# Fitting a nanobody to an AraC family regulator

A surface that mixes nonpolar side chains, charges and exposed backbone poses a chemical problem: a binder must cover the greasy parts while finding partners for the polar groups that it shields from water. The target here, an AraC family transcriptional regulator from Mesorhizobium, presented such a surface across its helices and loops.

Target sequence: MRRHDDPREPTSGTDATRQPTLNVKGGLSVRGARRVQEFLNENFSRKLALSEMAAVCGLSPYHFMRAFSKTFGAPPHQYVLDLRLDFAERLLLDRRMTIAEIAHLCGFSSQSHFTTMMKKYRGVTPLQARSGKLRREA

Starting nanobody (VHH) sequence: QVQLVESGGGMVQPGGSLRLSCAASGFNIEFSYLSWVRRAPGKGPEWVSVIRNGGGKTSYADSVEGRFTISRDNAKNTLYLQMNSLKPEDTALYYCARLKYGYGKWEAEYWGQGTQVTVSS

Backbone model:
Amino acid sequence: MRRHDDPREPTSGTDATRQPTLNVKGGLSVRGARRVQEFLNENFSRKLALSEMAAVCGLSPYHFMRAFSKTFGAPPHQYVLDLRLDFAERLLLDRRMTIAEIAHLCGFSSQSHFTTMMKKYRGVTPLQARSGKLRREA
Amino acid sequence: QVQLVESGGGMVQPGGSLRLSCAASGFNIEFSYLSWVRRAPGKGPEWVSVIRNGGGKTSYADSVEGRFTISRDNAKNTLYLQMNSLKPEDTALYYCARLKYGYGKWEAEYWGQGTQVTVSS
């Protein structure tokens, strides 16, 4: 009962042997990757257009989307969402803040949107996370 | 060419500690999501820990949280797993993996060959 089915079992046996070099090639340069990462760390809580992120690397939005995904292993919108949810989890420790305030501070369009995204990607609602202790950040 | 090489496994008594290393080549670990996965005798793979790119957030399986610490050294392009307070149930072949996001979940894209950890009296 306790042990989850192995939902994270690797499905990459074939992928791991297929063109691993090509998945690395066509990514962002080390400098470009650092620049956009710093940019996103500083700006994740406001509205960010794909074109704005791409401009940090001097790329068109289309080429940026592909290069970013090859470099970071996730598309830009998922990367930003993860940053927002990480910040939200920290703010949820402060019980003086309302869920609505946290949603706006993290850059979510509404408390409802925040709740939906947190449940989908963290497995709990903000209220549930606040009621139970959040896992420690390393 | 992507390569992951695990090392640092061995035999240790219950309560002991071990540090696993994963030397990466062909990509920059600084920007990658990386994971440790283990396979105990007669069982399927189990996610142990994940570290996100950019010195980002870490996560752990419930069975190891508080005892294991994932970390990396970007200058050496090496991932680590510090394992403390080891238990017999931690006995497994430990793999290092690079993750890719797809279809709403993270999946291993590349694997190392694994390093054996054995915890017994």

All structures and binding effects below were predicted by computation, and none was measured. Numbering runs sequentially along each chain, without an antibody scheme. Every mutation was made in the binder, on the best design so far, called the baseline.

## 1. Glu30 to Asp

Glu30, in CDR1, formed a salt bridge with target Arg34. The Asp mutant was predicted to be a looser binder than the baseline and was set aside. The bridge survived in a shifted pose, so the contacts alone did not explain the loss.

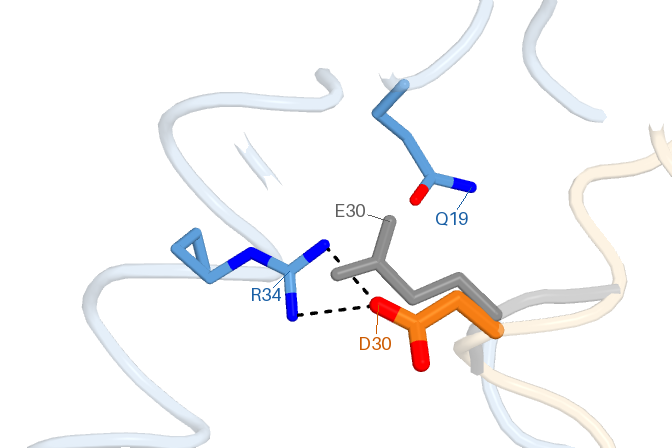
Glu30 to Asp, with the old side chain in gray, the new one in orange, and target Gln19 and Arg34 in blue. Here and below, any dashes link polar atoms that lie close in one sampled model; the description keeps to bonds found in a majority of the models.

## 2. Phe31 to Leu

Phe31, also in CDR1, nestled among target Val30, Ala33, Arg34, Gln37, Thr71 and Phe72. With Leu there, predicted binding weakened sharply, and Phe stayed. The mutant could not be placed reliably on the target. Leucine is nonpolar too, but probably could not fill the space of a broad, flat ring.

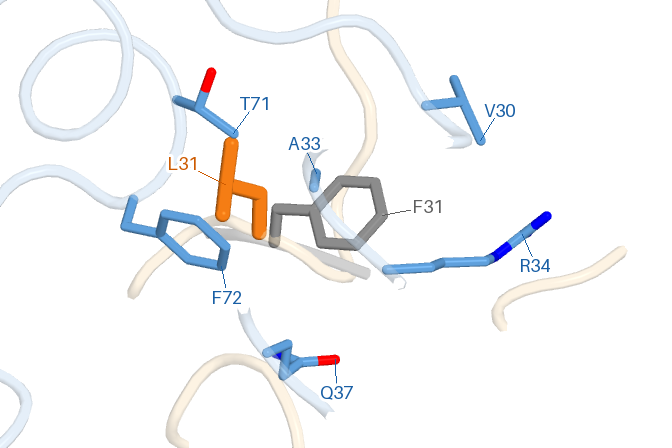
Phe31 to Leu, overlaid on the baseline pose among target Val30, Ala33, Arg34, Gln37, Thr71 and Phe72.

## 3. Asn53 to Pro

In CDR2, Asn53 hydrogen-bonded to the backbone of target Phe72 and lay against target Tyr79. When Pro was modeled here, it appeared to enhance binding greatly, and this mutant became the baseline. The pose shifted and the hydrogen bond disappeared, but proline met both aromatic residues. Its compact nonpolar ring likely suited them better than a polar amide did.

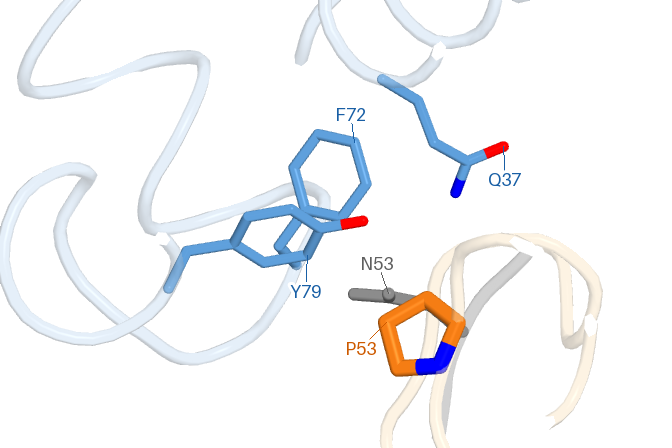
Asn53 to Pro, beside target Gln37, Phe72 and Tyr79.

## 4. Phe27 to Tyr

Phe27, in CDR1, only grazed target Leu22 and Val24. The mutation to Tyr spared predicted affinity and was not carried forward. Tyrosine found no lasting contact in the altered pose, suggesting that this position contributed little.

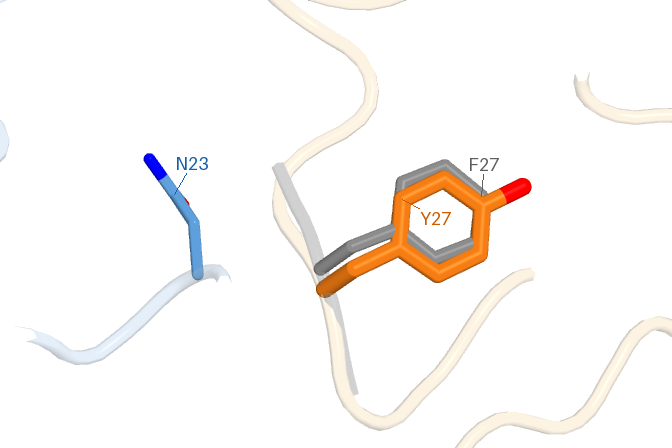
Phe27 to Tyr, near target Asn23.

## 5. Glu30 to Ala and Tyr33 to Pro

Within CDR1, Glu30 paired with target Arg34, while Tyr33 leaned on target Tyr79 and hydrogen-bonded to target Asp82. The double mutant was computed to be a far looser binder and was dropped. No dependable pose emerged. Neither replacement could make the old polar interaction, and proline may have distorted the backbone, but their effects could not be separated.

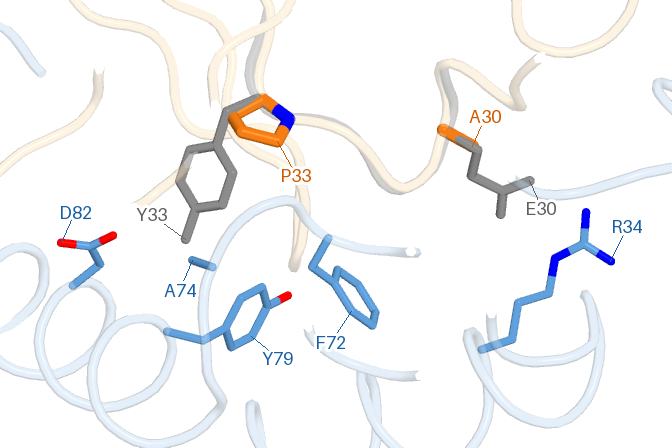
Glu30 to Ala and Tyr33 to Pro, overlaid on the baseline pose with target Arg34, Tyr79 and Asp82.

## 6. Pro53 to Val

Pro53 rested against target Phe72 and Tyr79. With Val in its place, modeled binding weakened, so Pro remained. Valine kept only the Tyr79 contact, and the shifted binder gained a salt bridge from its Lys57 to target Glu89. That bridge apparently could not make up for losing proline's fit or rigidity.

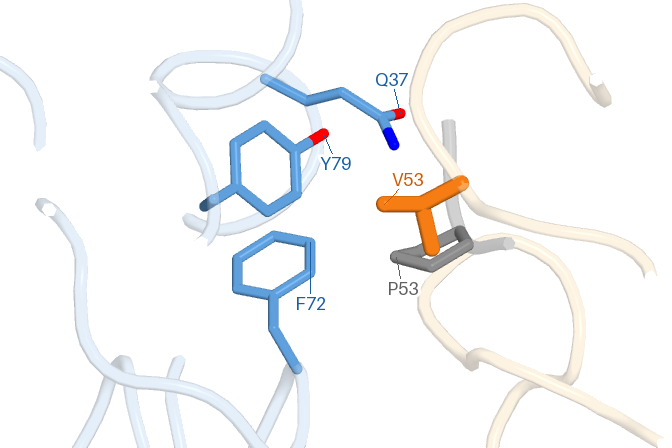
Pro53 to Val, beside target Gln37, Phe72 and Tyr79.

## 7. Arg52 to Trp

Arg52, in CDR2, formed a salt bridge with target Asp86, though it also sat near the positive charge of target Arg122. Trp, once modeled, appeared to impair binding severely and was rejected. It lay against target Asp82 as the pose moved, and binder Lys57 took over the pairing with Asp86. A bulky, neutral ring was probably a poor match for this acidic patch.

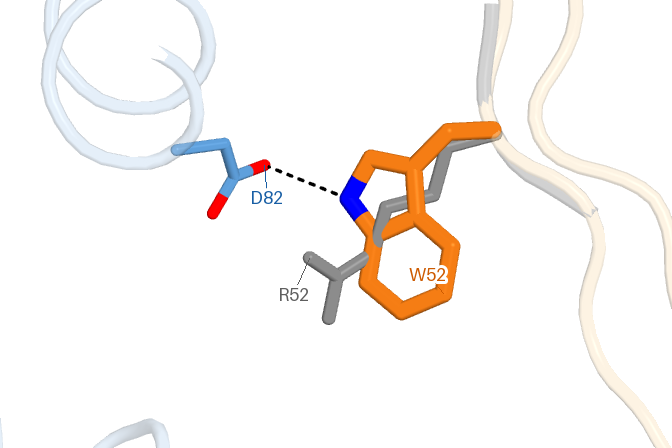
Arg52 to Trp, with target Asp82.

## 8. Phe31 to Tyr and Pro53 to Ile

Phe31 occupied the patch between target Val30 and Phe72, and Pro53 touched target Phe72 and Tyr79. Together, the mutations to Tyr and Ile badly compromised predicted affinity, and neither was kept. The mutant's placement was too uncertain to assign contacts. A buried hydroxyl at 31, a branched side chain at 53, or both could have been responsible.

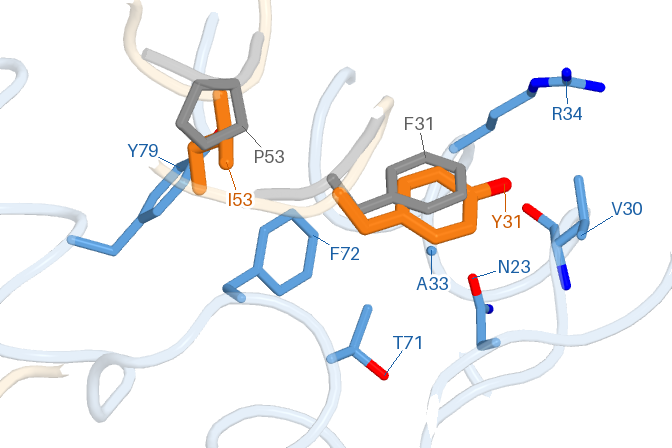
Phe31 to Tyr and Pro53 to Ile, overlaid on the baseline pose with target Val30, Arg34, Phe72 and Tyr79.

## 9. Leu99 to Asn

Leu99, in CDR3, made only glancing contact with target Gly73. The Asn mutant was predicted to bind more loosely, and the baseline stood. Asparagine brushed the same glycine in a shifted pose, so the contacts offered no explanation. Leucine may have helped support the loop.

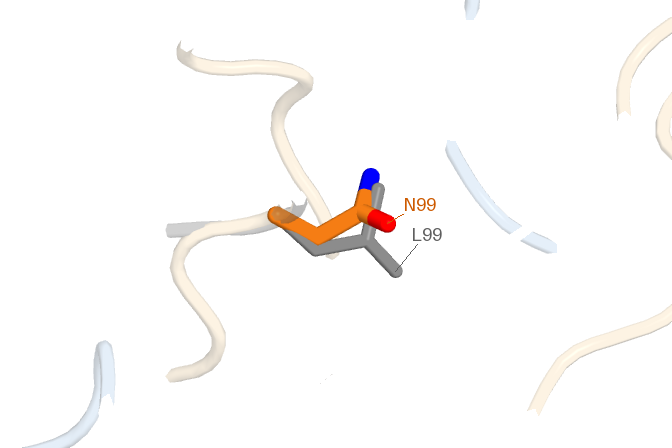
Leu99 to Asn, with no target residue close enough to draw.

## 10. Arg98 to Thr

From CDR3, Arg98 hydrogen-bonded to the backbone of target Lys70 and Thr71. With Thr, computed binding weakened, and Arg was retained. The pose changed and threonine held no stable contact, presumably because it was too short to reach those backbone groups.

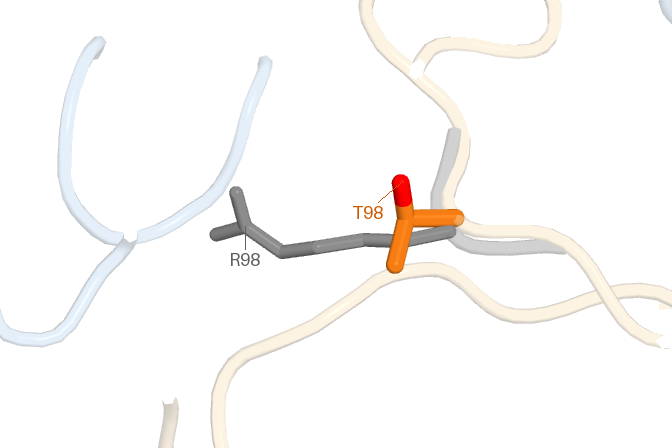
Arg98 to Thr, with no target residue within drawing range.

## 11. Val50 to Ile and Tyr101 to Arg

Val50, in CDR2, had no persistent target contact. Tyr101, in CDR3, made a backbone-to-backbone hydrogen bond with target Gly73, covered target Ala74, Pro75, Gln78 and Tyr121, and hydrogen-bonded to the last two. Modeled together, Ile50 and Arg101 appeared to impair binding and were discarded.

In the new pose, Ile50 still lacked a partner. Arg101 kept the backbone bond, touched target Gln78 and formed a salt bridge with target Asp82, but approached the like-charged target Arg122. Lost ring packing and repulsion were plausible causes, although an effect of Ile50 could not be excluded.

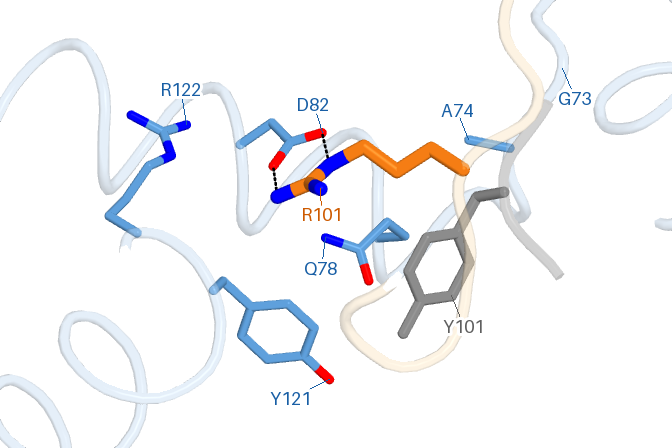
Tyr101 to Arg, among target Gly73, Ala74, Gln78, Asp82, Tyr121 and Arg122.

## 12. Asn28 to Glu

Asn28, in CDR1, skimmed target Pro20, Leu22, Asn23 and Val30. The mutation to Glu left predicted affinity about the same and was not adopted. Glutamate settled against Val30 as the pose adjusted, but the cost of placing a charge beside a nonpolar residue may have canceled any benefit.

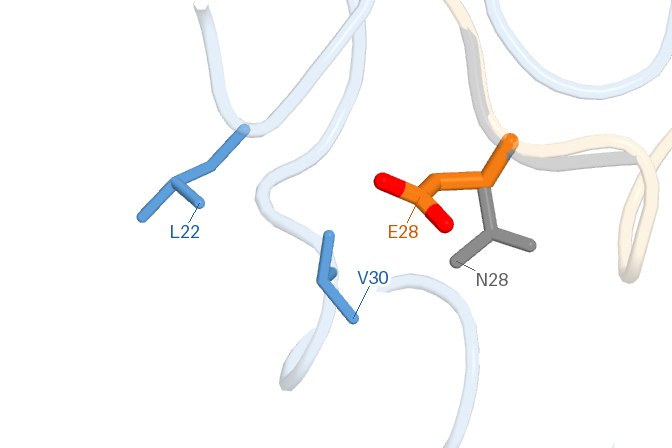
Asn28 to Glu, near target Leu22 and Val30.

## 13. Val50 to Thr and Pro53 to Gly

Val50 lacked a regular partner, whereas Pro53 engaged target Phe72 and Tyr79. This double mutant was computed to be a looser binder, leaving the baseline unchanged. Thr50 made no lasting contact, and Gly53 scarcely reached target Gln37 and Tyr79, though the shifted backbone of binder Gly54 gained a hydrogen bond to Gln37. Losing the proline ring was a likely cause, but neither mutation was tested alone.

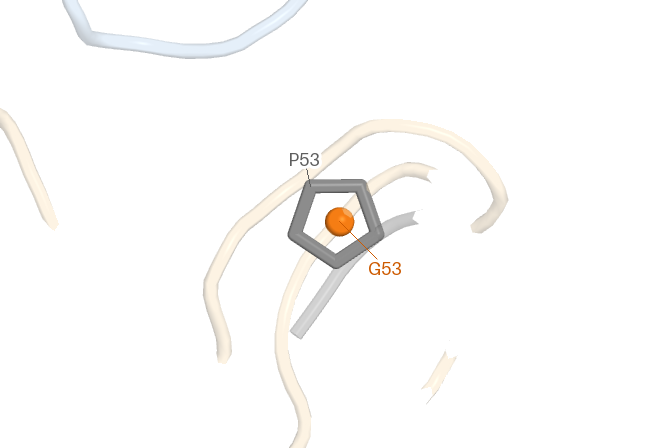
Pro53 to Gly, with no target residue near enough to show.

## 14. Asn28 to Leu and Ile29 to Val

Asn28 lightly touched the target around Leu22 and Val30, and its CDR1 neighbor Ile29 had no consistent contact. With Leu28 and Val29, predicted binding improved, and both entered the baseline. The pose shifted, with leucine against target Val30 and binder Val29 still unengaged. A nonpolar match at 28 could explain the gain, though Val29 might have helped by reshaping the loop.

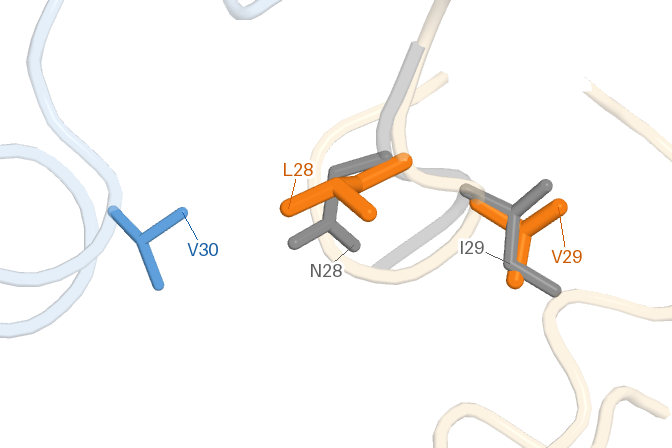
Asn28 to Leu and Ile29 to Val, with target Val30.

## 15. Tyr110 to Phe

Tyr110, in CDR3, made no sustained contact with the target. Modeling Phe here appeared to leave binding unaffected, so Tyr stayed. Phenylalanine was equally unengaged, and the shifted pose lost a contact between binder Trp111 and target Arg8. Neither that contact nor the hydroxyl seemed important.

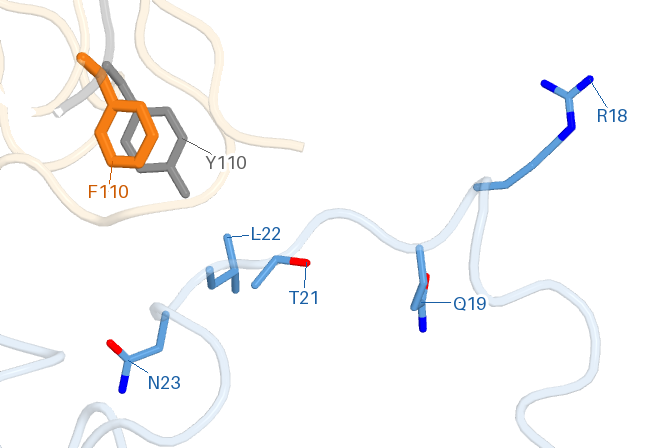
Tyr110 to Phe, with target Arg18, Gln19, Thr21, Leu22 and Asn23.

## 16. Lys57 to Ser

Lys57, in CDR2, lay against target Asp86 without forming a salt bridge. The mutation to Ser boosted predicted affinity and was carried forward. Serine kept that contact and added a hydrogen bond to Asp86, while binder Tyr33 gained packing against target Asp82 in the adjusted pose. A small hydrogen-bond donor probably fitted here more easily than a long, flexible lysine.

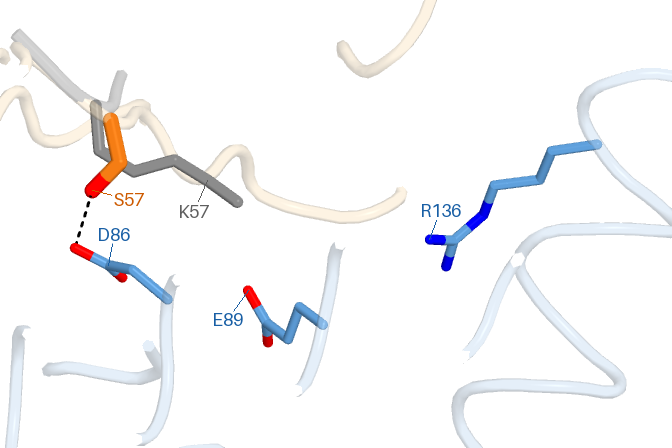
Lys57 to Ser, with target Asp86, Glu89 and Arg136.

## What this target wants from a binder

The best design was mutant 16, which combined Asn28 to Leu, Ile29 to Val, Asn53 to Pro and Lys57 to Ser. It was predicted to bind far better than the starting nanobody.

Final sequence: QVQLVESGGGMVQPGGSLRLSCAASGFLVEFSYLSWVRRAPGKGPEWVSVIRPGGGSTSYADSVEGRFTISRDNAKNTLYLQMNSLKPEDTALYYCARLKYGYGKWEAEYWGQGTQVTVSS

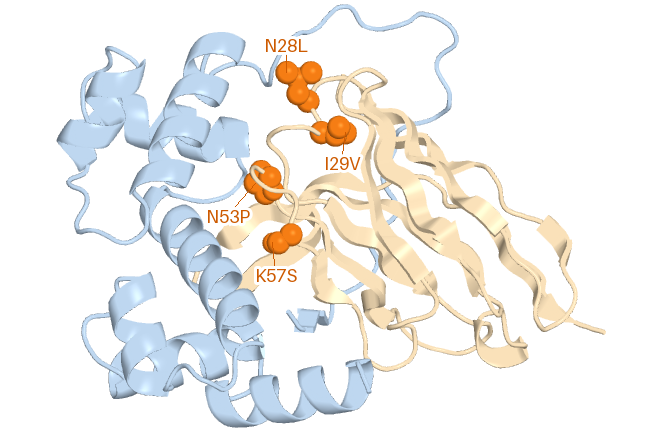
The final complex, with the target in pale blue, the binder in pale orange, and side chains that differ from the start as orange spheres.

On the nonpolar part of the site, the predictions favored closely fitting rings: binder Phe31 between target Val30 and Phe72, and binder Pro53 against target Phe72 and Tyr79. Binder Leu28, favored jointly with Val29, extended this coverage to target Leu22 and Val30 in the final complex.

Among the polar contacts, they favored side chains of suitable reach. Binder Glu30 paired with target Arg34, binder Arg52 and the small Ser57 shared target Asp86, and the long binder Arg98 reached the target backbone at Thr71. Binder Tyr33 and Tyr101 combined ring packing with hydrogen bonds, although each was changed only in a double mutant.

The predictions argued against shrinking the binder's side chains at 30, 31 or 98, replacing Pro53, putting a bulky aromatic at 52, or making Leu99 polar. Swaps between Phe and Tyr at 27 and 110 mattered little. Several mutants gained a salt bridge yet lost predicted affinity, so the results favored keeping a close fit over trading it for a new charge pair.